Client: The target is Antitoxin, from Actinomycetes: MTTESTYSIVEARARLGAIAREVSATREPVAITDHGQTIAILVSPADALELQEMRAQAAYRSRQARGESAGVPHDEAYRRVFGGDEA

The starting nanobody is: QVQLVESGGGLVQAGDSLRVSCAGSGFKFLLFVMGWFRQAPGKEREFVASINNDGNTNYADSVRGRFTISRDNAESMMYLQMNSLKPEDTAVYYCAAGDILVRTPEEMRDAFYWGQGTQVTVSS

Structure prediction before any mutation:
């Protein structure tokens, strides 16, 4: 195994193609470091999508907890389909 | 399926030490900031500690110097060593996994995943 979970930026440059293919194949993320600090993490497309979905859900929950307006497309659609009549 | 399972809670005397653990599964530990929160009856959930993927930590002022957070990414484990326990530390302790981008205790409250908690009770 030549792919590790962490590479310096210099090492990653030399091996980027192999690292990217391994991340895609295994779904194991790889950190890229500069002077011992993580500056980027390579992730598979599936994990990237999952992360985007988790972030969207978290942002929605945060807006609801603060009472911010989030729009009402569901409520509006419900009224249009199942809404009662008020004379 | 993502799971966070806490263990190691119990009843101890003031001044004792206790170590609680969190086992994670179904997600890539490297991509998350891990943390502990606690909730006493009738109170809001309170930040205790967090640790990022590089091992950098944050602590609530009430526990700094007494509690130590650590993580083992290879085993998908996080730990909280609690020393010099006080009755005020009595609470349910929750494991949390937050966005890798989290930098503050306030941001950790919007964690993606939460455990079900483990009870810690400190008697006088």

Consultant: The structures and binding effects discussed here all come from prediction, so they are plausible estimates rather than measurements.

Client: Numbering sequentially along each chain, what does L30V/D99R do? In the binder, L30 of CDR1 rests against target P29 and A31, and D99 of CDR3 forms a salt bridge with target R55.

Consultant: Predicted binding is much weaker, with no reliable pose. Arginine would face another positive charge at R55, a plausible cause, although the shorter valine may also contribute.

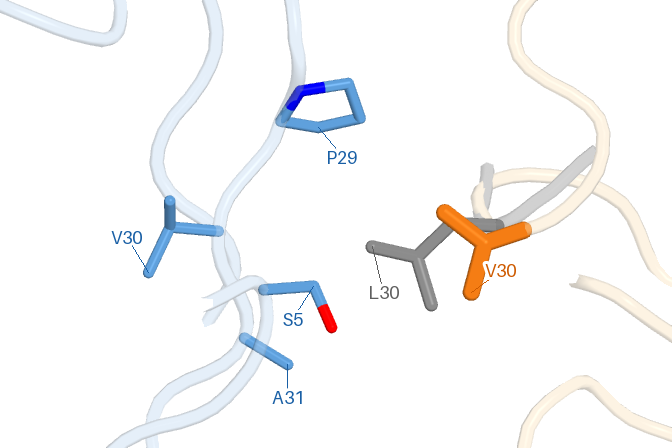
L30V on the earlier pose near target P29 and A31, with old side chains gray, new ones orange and target residues blue. In every panel, a dashed line is a polar contact in that particular model; the discussion ignores those that don't recur across predictions.

Client: What about L30F alone, against the same target P29 and A31?

Consultant: The calculation disfavors it and cannot place the binder confidently. A rigid ring may fit this surface less well than leucine.

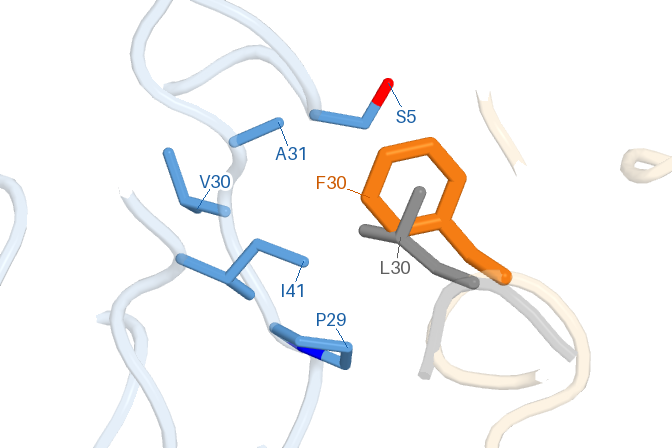
L30F laid onto the earlier pose, near target P29, A31 and I41.

Client: And L30F/F32Y? The binder's F32, also in CDR1, touches target M54.

Consultant: Predicted binding is reduced, and the pose is again uncertain. L30F loses ground by itself, so this says little about tyrosine beyond its offering no rescue.

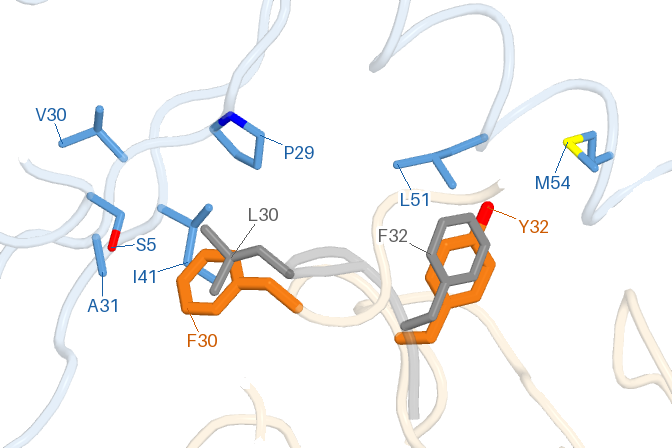
L30F/F32Y with target P29, A31, L51 and M54.

Client: How does F112V fare? This CDR3 phenylalanine lies against L51, M54, R55 and A58 on a target helix.

Consultant: It is predicted to destabilize the complex, and no dependable pose emerges. Valine is probably too small to span that largely nonpolar patch.

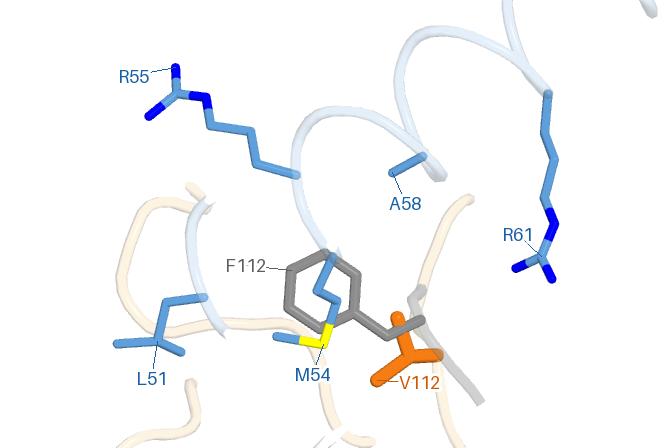
F112V beside target L51, M54, R55 and A58.

Client: What about K28I/D54S? In CDR1, K28 pairs with target E28, hydrogen-bonds to the R27 backbone and touches P29. In CDR2, D54 hydrogen-bonds to target T38, including its backbone.

Consultant: This variant is strongly disfavored, with no convincing placement. Isoleucine cannot make lysine's polar bonds, and serine may not reach as aspartate does. Either loss could be responsible.

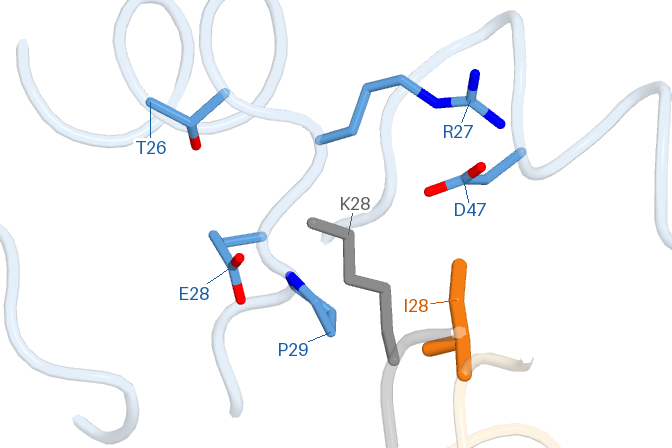
K28I beside target R27, E28 and P29.

Client: And K28R/L101T? K28 has those same partners, while L101 in CDR3 leans on target R55.

Consultant: Predicted binding is essentially unchanged, so the starting sequence remains the best design so far. Arginine keeps the bonds to target R27 and E28 and adds a salt bridge to D47, but sits near R27's like charge. Threonine makes no lasting contact, and binder F112 loses target L51. Gains and losses may cancel.

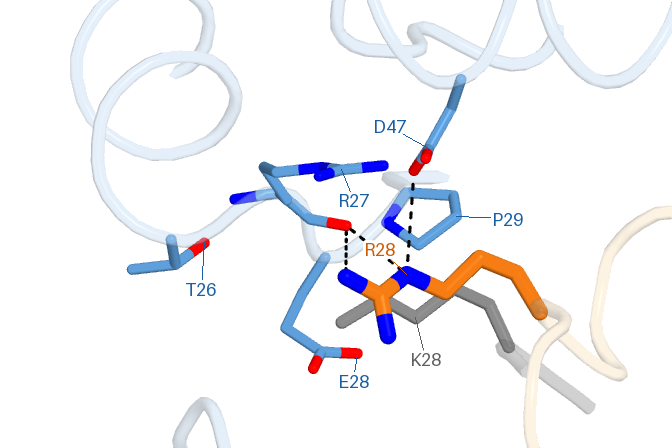
K28R with target R27, E28, P29 and D47.

Client: What happens with F32V, at the ring that touches target M54?

Consultant: Predicted binding is stronger, making this the best design so far. Valine itself has no steady target contact, but binder K28 now touches target D47, and binder F112 gains a backbone hydrogen bond to target R61. Removing bulk may let the neighboring loops settle better.

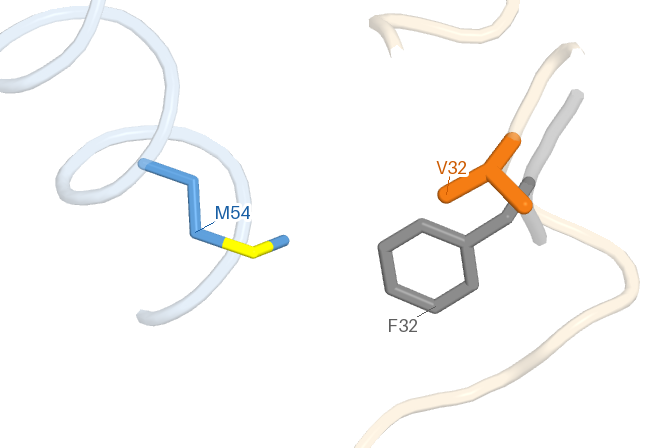
F32V beside target M54.

Client: With F32V carried forward, what about D54Y/D99E? Binder D54 contacts target Q37 and hydrogen-bonds to T38, while D99 pairs with target R55.

Consultant: Predicted binding drops sharply, and the pose is unresolved. Tyrosine may be too bulky for aspartate's bonding geometry, and glutamate keeps the charge but moves it outward. Their effects cannot be separated.

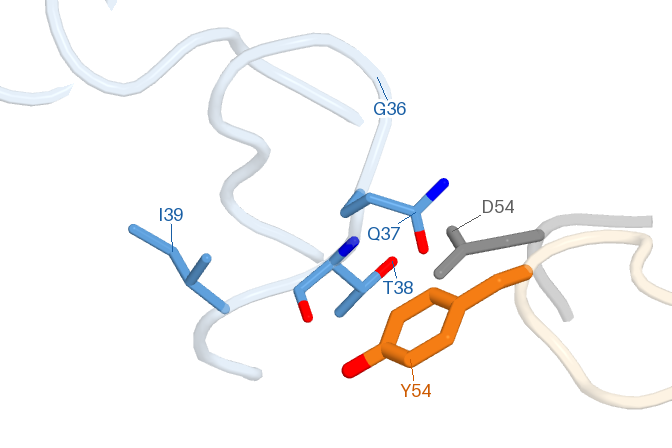
D54Y laid onto the earlier pose, near target Q37 and T38.

Client: How about N53I/I100V? N53 in CDR2 hydrogen-bonds to target T38, and I100 in CDR3 only grazes target I41 and R55.

Consultant: The pair is predicted to stabilize the complex and joins F32V in the best design so far. Isoleucine trades the hydrogen bond for packing against target T38 and I41, while valine stays marginal. Nonpolar contact with those strand residues could explain the gain, but neither substitution appears alone.

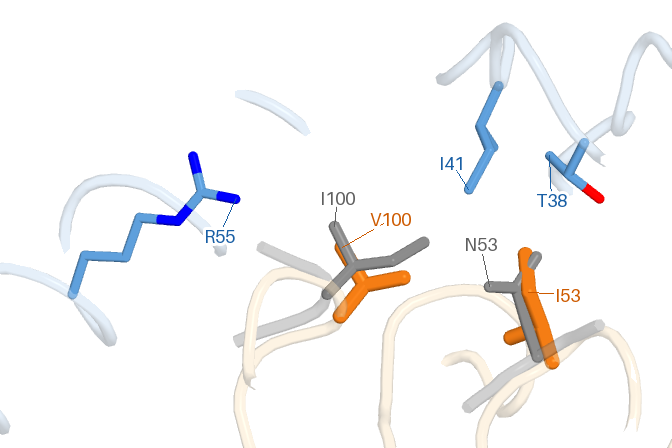
N53I/I100V with target T38, I41 and R55.

Client: What does D99G/L101W do? Both original residues contact target R55, D99 through its salt bridge.

Consultant: Predicted binding is far weaker, without a trustworthy pose. Glycine removes the charge and may loosen CDR3, while tryptophan could crowd the target helix.

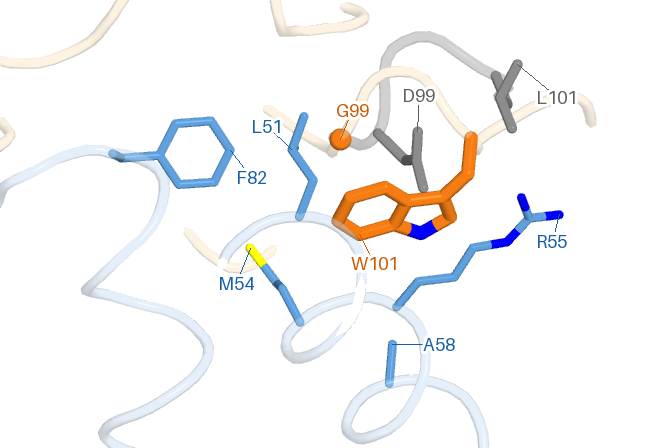
D99G/L101W near target L51, M54, R55 and F82.

Client: And A111E? This CDR3 alanine hydrogen-bonds through its backbone to target R61.

Consultant: The calculation strongly disfavors it and settles on no clear pose. An acid near arginine sounds attractive, but the existing bond uses the backbone. A longer, charged side chain may disturb the loop shape that presents it.

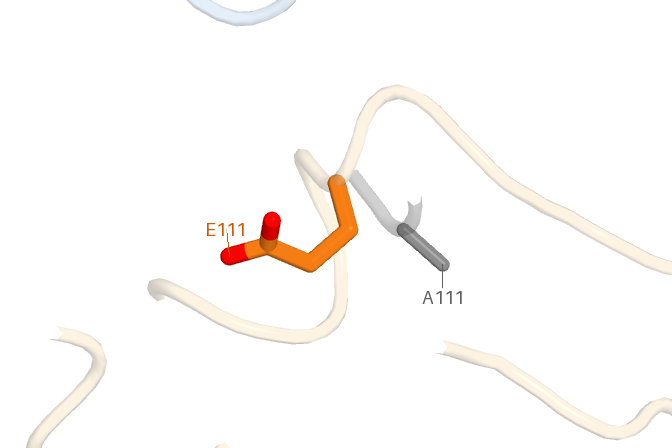
A111E, with no target residue close enough to be drawn.

Client: What about F29W? The binder's F29, in CDR1, makes no steady target contact.

Consultant: Predicted binding is improved, and F29W is added to the best design so far. Tryptophan makes no steady target contact either, so the contacts do not explain the gain. It might support the shape of CDR1.

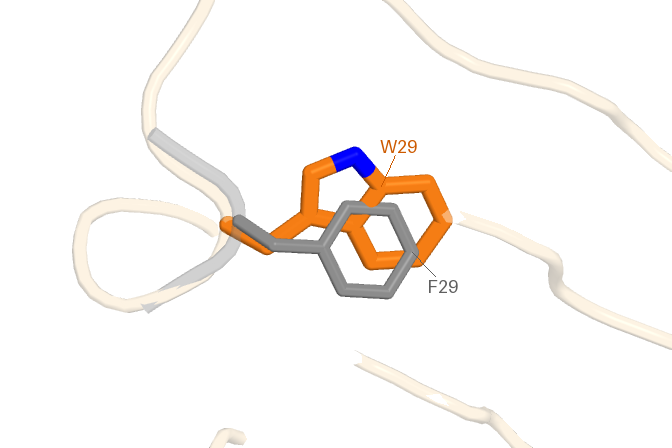
F29W, with no target residue near enough to show.

Client: How does F112D fare? Binder F112 covers target L51, M54, R55 and A58, and its backbone bonds to R61.

Consultant: It is predicted to destabilize the complex severely, leaving the binder's placement uncertain. Despite the nearby arginines, a small charged group probably cannot replace a ring on this nonpolar surface.

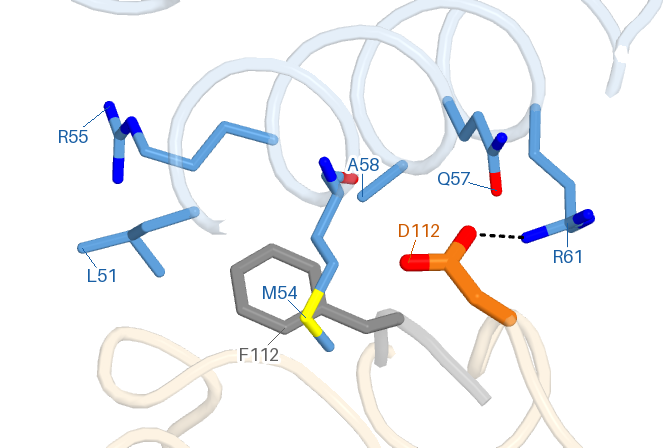
F112D among target L51, M54, R55, A58 and R61.

Client: And D99N/F112L, which alters the salt bridge partner of target R55 and that same ring?

Consultant: Predicted binding is greatly reduced, again without a reliable pose. Both substitutions look mild, but asparagine lacks the charge and leucine lacks the broad, flat face. Either or both could matter.

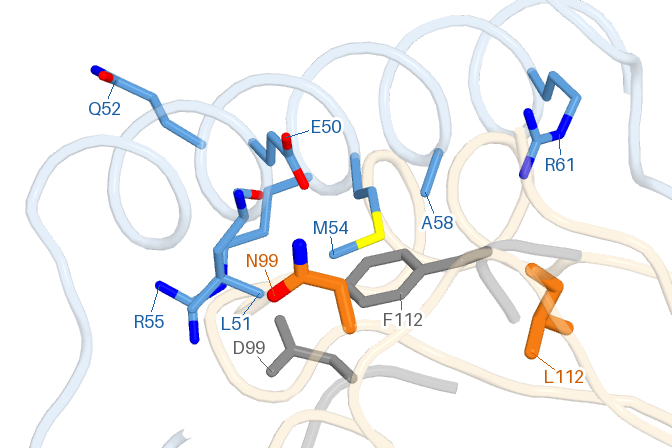
D99N/F112L laid onto the earlier pose, near target L51, M54 and R55.

Client: What about D54M/F112W? Binder D54 bonds to target T38, and F112 spans the helix patch.

Consultant: Predicted binding is much weaker, and the pose shifts. Methionine only brushes target Q37 and T38, and tryptophan keeps just L51 and M54. Binder K28 gains a salt bridge to target D47, but binder L31 loses target I41, and A111 loses its bond to target R61. Lost hydrogen bonds and an oversized ring may both contribute.

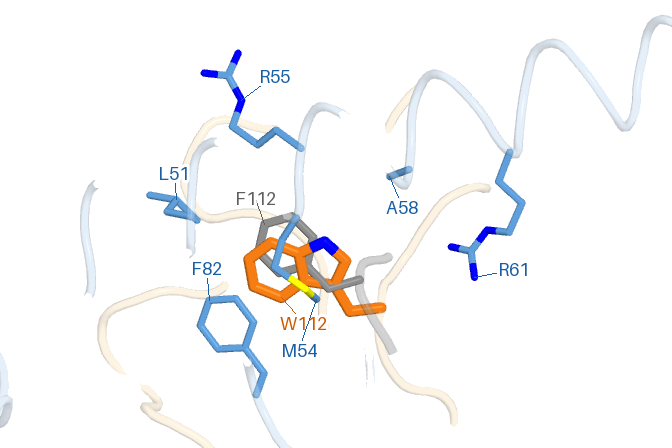
F112W near target L51, M54, R55 and R61.

Client: What does L30F do in the current background, where the leucine touches target P29, V30 and A31?

Consultant: It is heavily disfavored by the calculation. The ring reaches target S5 and keeps P29 and A31, but loses V30, while binder L31 loses target P29. The ring seems to displace the snug fit of the two leucines.

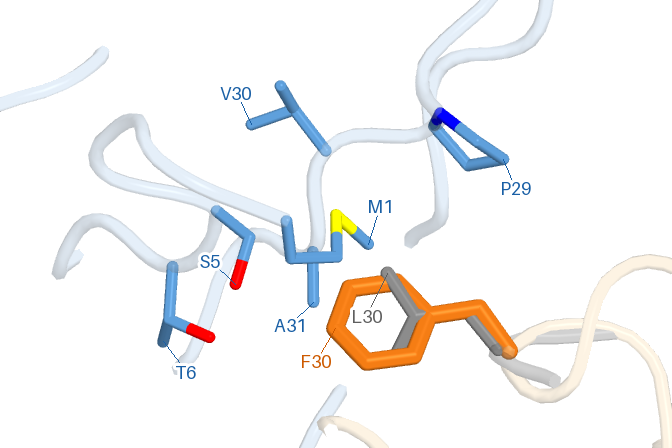
L30F with target S5, P29, V30 and A31.

Client: Which design is best overall?

Consultant: The one carrying F29W/F32V/N53I/I100V. Its predicted binding is far stronger than the starting design's, with moderate confidence in the interface. Its sequence is: QVQLVESGGGLVQAGDSLRVSCAGSGFKWLLVVMGWFRQAPGKEREFVASINIDGNTNYADSVRGRFTISRDNAESMMYLQMNSLKPEDTAVYYCAAGDVLVRTPEEMRDAFYWGQGTQVTVSS

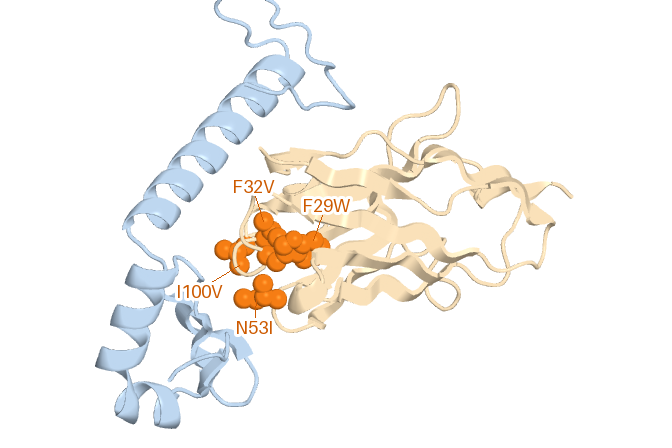
The final complex, with the target pale blue, the binder pale orange and side chains that differ from the start as orange spheres.

Client: What does this target want from a binder?

Consultant: On the target helix, the predictions favor phenylalanine at binder position 112 over L51, M54, R55 and A58, with a small alanine at 111 and backbone bonds to target R61. They favor aspartate at 99 facing target R55, though every replacement there came with another substitution. Binder L101, D110 and Y113 add contacts to target R55, S62 and M54, respectively.

Around the target's strands and loops, the modelled interface uses binder leucines at 30 and 31 against target P29 and nearby nonpolar residues, and a positive side chain at 28 for target E28. Aspartate at 54 bonds to target T38, and isoleucine at 53 covers target T38 and I41, although the evidence for 28, 53 and 54 also comes from paired substitutions. Valine at 32 and tryptophan at 29 are favored, apparently indirectly.

The predictions argue against phenylalanine at 30, glutamate at 111, smaller or charged residues at 112 and, more tentatively, tryptophan at 112 or giving up either aspartate at 54 or 99.